This minibinder has 73 residues folded into four helices, and helix 4 does much of the work of holding it against its target, a radical SAM core domain-containing protein from the Terrabacteria group. Radical SAM enzymes typically use an iron-sulfur cluster and S-adenosylmethionine to start radical chemistry.

Target sequence: MTAVNPTDPLTTVESSSNSQAAPPAFLWKLWIYTNYDCNLKCSYCVAKSGPNAPRRALGMDNVKRLVEEAVELGFEHIFFTGGEPFLLNEIYEMLAYSSASIKTTVLTNAMLLRGTRLEKLCAIANENLIVQVSLDGGRPEDHDAYRGPGTWEKTVEGIKLLQAAGFRVRLGTTETPVNSAHLDTLCEFHRSIGILDEDHFIRPLAKRGYSRQGLELGMGNLVPEITVNLDGVFWHPLSTDADMQVNKKIFPLASSVERIKEQLEAIALTGRVPLMTFT
Starting binder sequence: SIEDKIVEFLRGVFKEVRENPESFEYNARKYAKGVDLDDPEALRRVLRRIFKNHPEEFRRVLWFFRVIEEAKR

Folding the sequences together gives this model.
Amino acid sequence: MTAVNPTDPLTTVESSSNSQAAPPAFLWKLWIYTNYDCNLKCSYCVAKSGPNAPRRALGMDNVKRLVEEAVELGFEHIFFTGGEPFLLNEIYEMLAYSSASIKTTVLTNAMLLRGTRLEKLCAIANENLIVQVSLDGGRPEDHDAYRGPGTWEKTVEGIKLLQAAGFRVRLGTTETPVNSAHLDTLCEFHRSIGILDEDHFIRPLAKRGYSRQGLELGMGNLVPEITVNLDGVFWHPLSTDADMQVNKKIFPLASSVERIKEQLEAIALTGRVPLMTFT
Amino acid sequence: SIEDKIVEFLRGVFKEVRENPESFEYNARKYAKGVDLDDPEALRRVLRRIFKNHPEEFRRVLWFFRVIEEAKR
């Protein structure tokens, strides 16, 4: 694959001087954990979600203020995640509010997105709203090993329903020992259903939540992406453990942005530049 | 130039990826595969592909190099 580049991205960087009051260019993503209950209990779930997990819903008032502060601070993209956001009755209002102002992605297992839920989602569709579906394989065995029996088929059906409704669908894959040798097959599968490689994101396991396997998390090797739940602000969506916490107060979000920026500047002075991204 | 510094940085990262692939995520391993580390033009072509496909990586790398350069003054 030879890339044809009509504009060299390295030369365009020097014209992007306009973010003195905004977060650094790489802190432009805001992750919002809307709730912690889920219709699945995935073996690698970093949030420790499941059907019996306490909901711990963030609530529409907090989400509205987060969106407003993120826009004011110059964030470019808001991600809604958690357990399963579509268990929340309020999720449609949250997504509509966010996507009216800013690029918005909601992460989902997609198994519930049919019937009334799909109709409600269609009613708020717009060009800023993207649905990212968790799919760990091009075949049931790779996906179901970690996400539960029968889940692949329901998720793929959900993807097709979303596509037929006109949504842009991104795929998120967690690389596991089960699927690692079969990721080319997954790439062939998503192409066969019309999803471009640029809309397929693969992340490693993290040693967090239910998983005892995967990467250790630290700002020296993992780029911060600001994350919020009921307990405050965290520096990456892969974990809301106490050692990831930046601030116990959600607001003002600007104070947490500044704390993360200061920590990253200290890391940069050591000569380290993290290259890893989980989205 | 900042581009030359980024290319040399990428070369170092790819060397580490090949030596210890378990410590790096899938895309890092994918982009490091098969690149001639002694050919700066091959590294530039890969770098352009990474930045085209992952614009947030591009902005992040530039921010870190700006911070490092400011600190040298």

In the starting pose, helix 4 of the binder sets W63 against the target's P24, F26 and L264, and F64 against the target's A268, V273 and P274. Charged pairs surround this greasy core: binder R29 with target E175, R48 with D8, E56 with K29, and R59 with E76. On helix 3, binder F51 rests against target P9 and L10. Every pose and every verdict below is a structure prediction model's opinion, not a laboratory result. Each mutant is compared with the incumbent, the best design so far.

The first mutant carries E16M and V67L. On helix 1, E16 has no steady target contact; on helix 4, V67 sits against target A268. The mutant is predicted to bind more tightly than the start, so it becomes the incumbent. L67 keeps A268 and adds target L264, probably because leucine is larger than valine. M16 still finds no steady partner, but the two replacements are not tested apart.

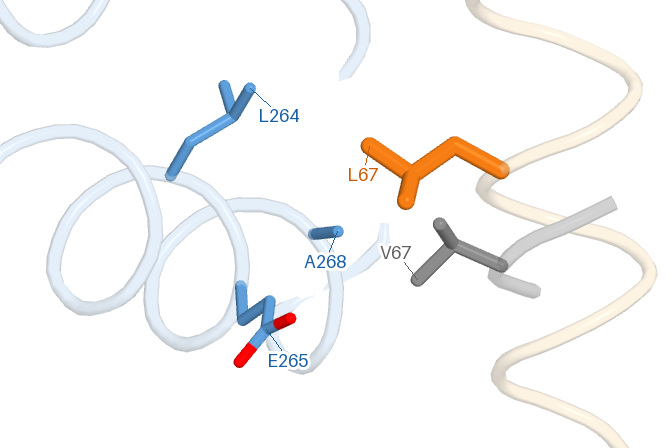
Close-up of V67L, old side chain gray and new one orange, with target residues L264, E265 and A268 in blue. Here and below, any dashes link polar atoms that lie close in one sampled model; the text follows the consensus of the predictions, so the two can differ.

Next comes E22I, in the loop before helix 2, where E22 only grazes target L215. Predicted binding is much weaker, and the incumbent stays. The model no longer settles on a placement it trusts, so there are no new contacts to read. So slight an old contact does not explain so large a loss.

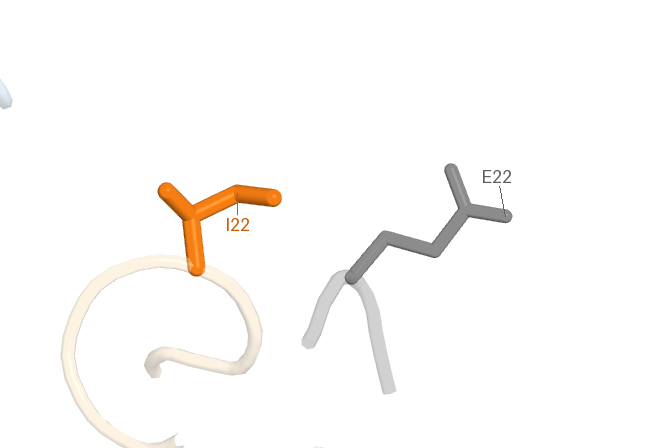
Close-up of E22I, laid onto the earlier design's pose, with no target residue close enough to be drawn.

F51M works on helix 3, where F51 lies against target P9. This mutant is predicted to bind more tightly and replaces the incumbent. M51 touches both P9 and L10 of the target, and the pose shifts: binder N53 gains a backbone-to-backbone hydrogen bond with target E198, while binder Y26 loses its contacts with target E175. Methionine is nonpolar, like the surface it meets, which likely helps.

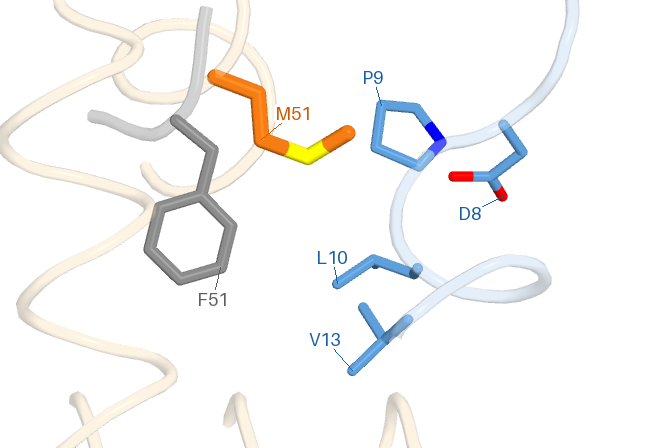
Close-up of F51M, with target residues D8, P9, L10 and V13.

E56D shortens an acid on helix 4. E56 lies against target W28 and F201 and forms salt bridges with target K29 and R170. Predicted binding is about the same, and the incumbent is kept. D56 holds on to W28, F201 and the K29 salt bridge but loses the one to R170. The negative charge survives, which may be why so little changes.

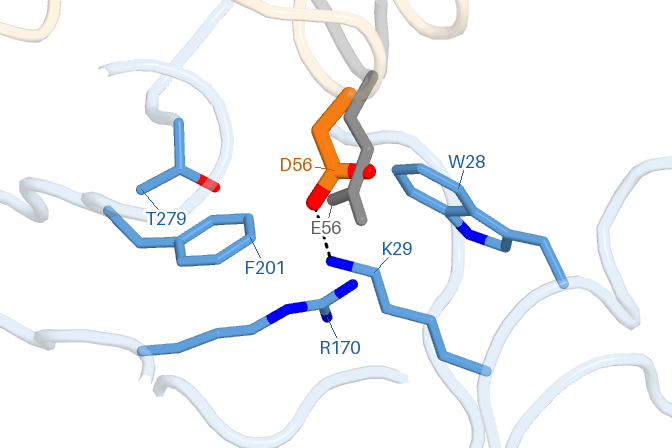
Close-up of E56D, with target residues W28, K29, R170, F201 and T279.

The next mutant combines R29K, M51R and A71M. R29 pairs with target E175, M51 covers target P9 and L10, and A71 touches target A268. Together they are predicted to bind much more weakly, so the incumbent stands. No trustworthy pose emerges. M51R would set a charge against a nonpolar patch, a plausible cause, though the trio hides each share.

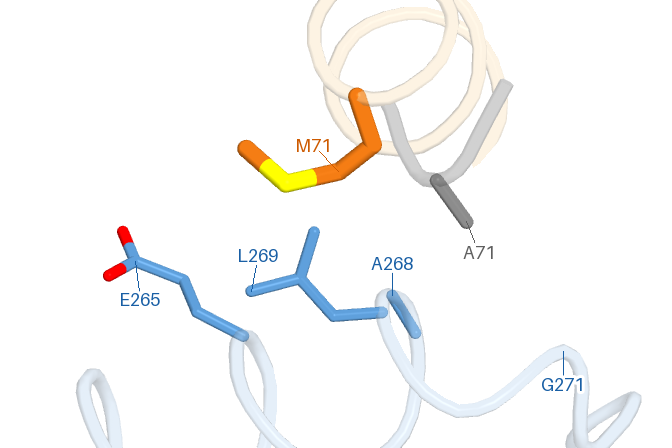
Close-up of A71M, with target residues E265, A268, L269 and G271.

Now E56V, R59H and R66F, all on helix 4. E56 has the contacts just described; R59 lies against target W28, forms a salt bridge with target E76 and hydrogen-bonds through its side chain to the backbone of target A25; R66 rests on target V13. Much weaker binding is predicted, and the incumbent remains. The pose is again uncertain. Valine cannot answer the positive charges of target K29 and R170, which may be part of the trouble.

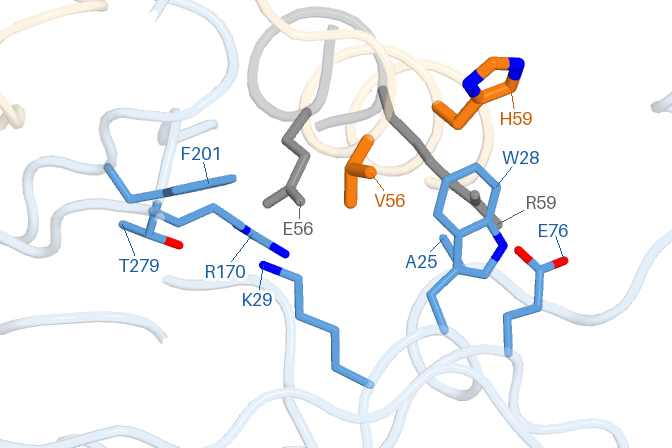
Close-up of R59H and E56V, with target residues A25, W28, K29, E76, R170, F201 and T279.

R60L, L62Q and A71L follow. R60 spans target W28, V223, T277 and T279 and forms a salt bridge with target E225, despite lying near the like charge of target K29. L62 sits on target V13, and A71 on A268. The mutant is predicted to bind more weakly, and the incumbent is retained. L60 meets target A25, F26 and W28, Q62 has no steady contact, and L71 moves to target E265 and L269. The pose shifts, and binder E56 loses its salt bridge with target K29. An uncharged L60 cannot pair with E225, a likely cost among several changes.

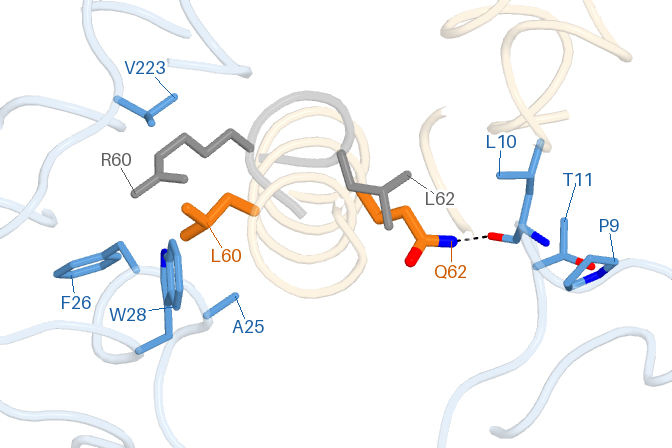
Close-up of R60L and L62Q, the old binder laid onto the new pose, with target residues P9, L10, T11, A25, F26, W28 and V223.

E25R and E56S change two acids. In the loop before helix 2, E25 lies against target P204 and T277; E56 keeps its place by target W28, F201, K29 and R170. Predicted binding drops by a large margin, leaving the incumbent in place. The model offers no reliable pose. Serine lacks the charge to pair with K29 and R170, but E25R may matter as much.

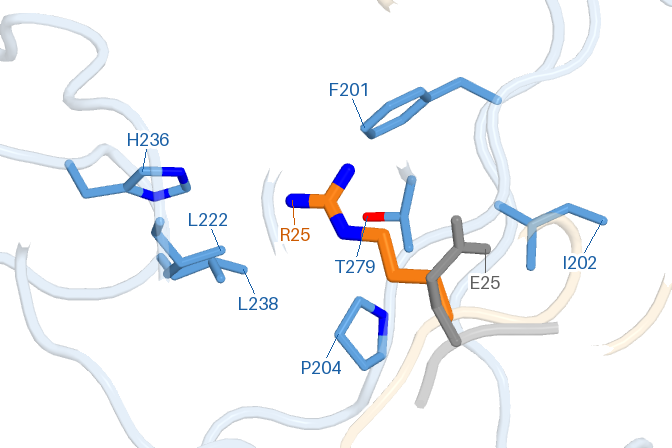
Close-up of E25R, with target residues F201, I202, P204, L222, H236, L238 and T279.

In the next mutant, E25K meets R48P. E25 has the same neighbors, target P204 and T277, and R48 on helix 3 forms a salt bridge with target D8. This pair is predicted to bind far more weakly, and the incumbent survives. The placement is unreliable once more. Proline removes the charge that answers D8, one possible reason; the contacts do not separate it from the effect of E25K.

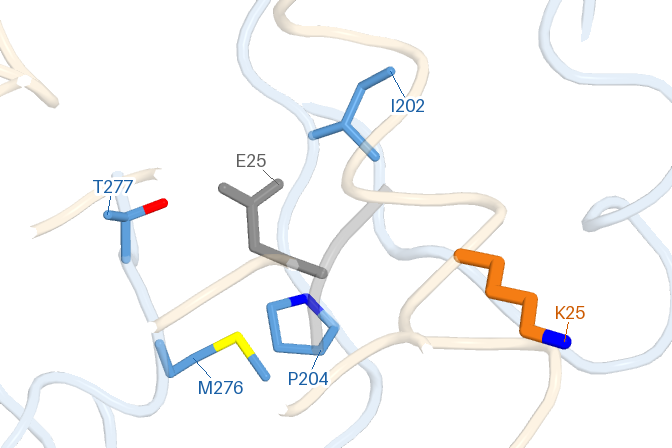
Close-up of E25K, laid onto the earlier design's pose, with target residues I202, P204, M276 and T277.

M51F, R60N and R66E come together. M51 covers target P9 and L10, R60 holds the span and salt bridge described above, and R66 rests on target V13. The prediction is much weaker binding, so the incumbent is unchanged. Here the pose can be read, though it shifts. F51 keeps P9 but loses L10; N60 touches target A25 and V223, with a side-chain hydrogen bond to A25's backbone; E66 moves to target A21. Neutral N60 gives up the salt bridge with E225, a likely contributor.

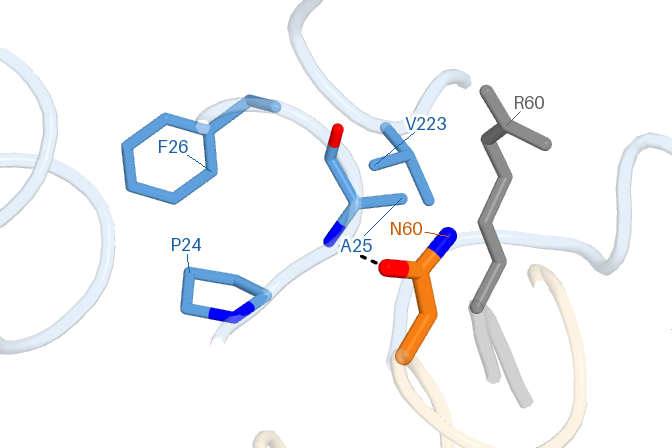
Close-up of R60N, the old binder laid onto the new pose, with target residues P24, A25, F26 and V223.

R60K and E70R offer a gentler test, since R60 stays positive and E70 has no steady target contact. Even so, predicted binding is weaker, and the incumbent holds. K60 keeps target W28, V223 and the salt bridge with E225 but loses T277 and T279. Elsewhere, binder W63 lets go of target P224, and A71 of A268. Charge alone may not be enough at position 60, though R70, still without a steady contact, is not ruled out.

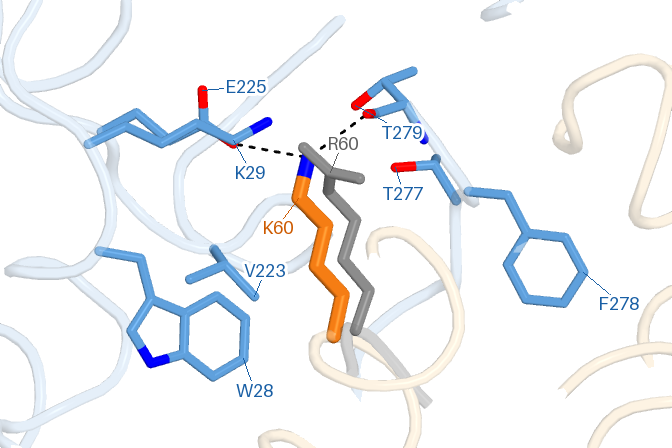
Close-up of R60K, with target residues W28, K29, V223, E225, T277, F278 and T279.

H54G and F64E alter a loop and helix 4. H54 sits against target D197, while F64 covers target N221, L222, V223 and P274. The double mutant is predicted to bind much more weakly, and the incumbent stays. No dependable pose is found. A negative charge where an aromatic ring met a largely nonpolar surface is a likely culprit, but H54G is not tested alone.

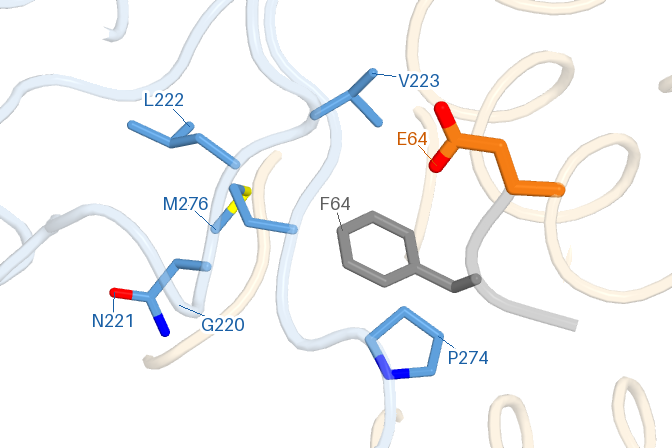
Close-up of F64E, laid onto the earlier design's pose, with target residues G220, N221, L222, V223, P274 and M276.

V13K, E25A and R59F are next. V13 has no steady target contact in the incumbent, E25 lies against target P204 and T277, and R59 reaches target A25, W28 and E76. Predicted binding is far weaker, and the incumbent is kept. The pose is not trustworthy. F59 could still offer bulk to W28 but no charge to E76, which may hurt; the other two replacements remain suspects.

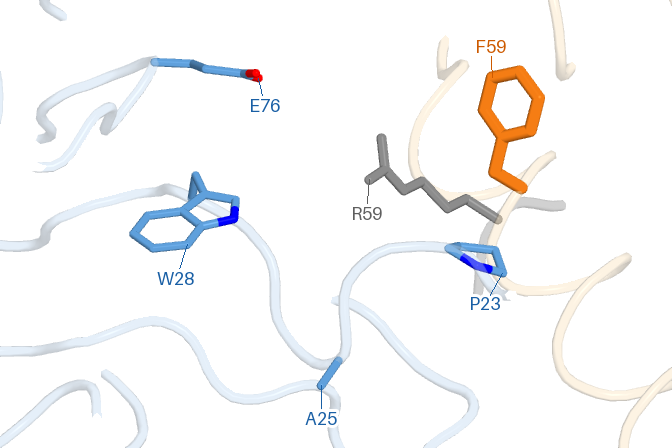
Close-up of R59F, with target residues P23, A25, W28 and E76.

Another mutant brings S23I, E57D and W63F. S23, in the loop before helix 2, brushes target L215 and M276; E57 lightly meets target T277; W63 fills a pocket of target A25, F26, V223, P224 and L264. It is predicted to bind more tightly and becomes the new incumbent. I23 rests firmly on L215, D57 reaches target F278, and F63 keeps all of W63's partners except F26. Binder A28 and Y31 also gain F278. Isoleucine's greater nonpolar surface probably suits L215, though credit belongs to the trio.

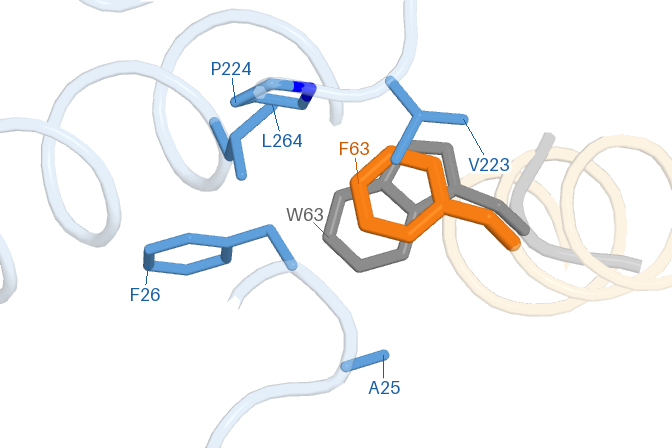
Close-up of W63F, with target residues A25, F26, V223, P224 and L264.

That mutant is the overall best, predicted to bind far more tightly than the start. It carries E16M, S23I, F51M, E57D, W63F and V67L.

Final binder sequence: SIEDKIVEFLRGVFKMVRENPEIFEYNARKYAKGVDLDDPEALRRVLRRIMKNHPEDFRRVLFFFRLIEEAKR

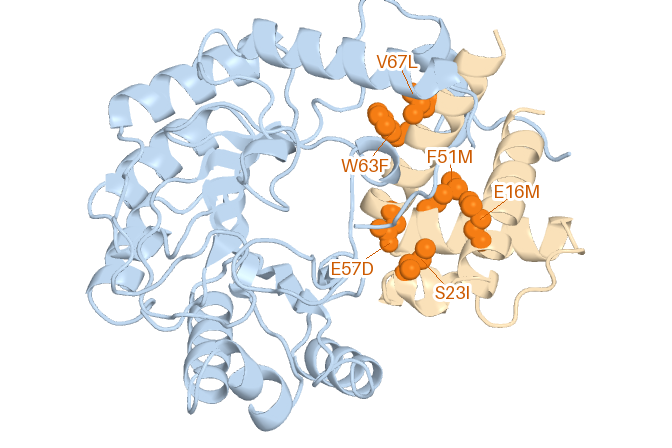
The whole final complex, target pale blue and binder pale orange, with the side chains that differ from the start as orange spheres.

What does this target want from a binder? The predictions favor nonpolar side chains at binder positions 51, 63, 64 and 67, facing target P9, the A25 to L264 pocket, the L222 to P274 surface and A268. Methionine at 51 is the clearest case, since F51M is tested alone. Around that core they favor matched charges: an acid at 56 for target K29 and R170, where aspartate does about as well as glutamate, and arginines at 29, 48 and 59 for target E175, D8 and E76. Arginine also looks best at 60, since leucine, asparagine and even lysine appear only in weaker mutants. Glutamate at 25 deserves keeping: arginine, lysine and alanine all accompany large predicted losses, though never alone. Avoid isoleucine at 22, the one large loss tied to a single replacement, and be wary of charge at 51 or 64 and of losing it at 56 or 59. Those last warnings come from combined replacements, so they are good bets rather than settled rules.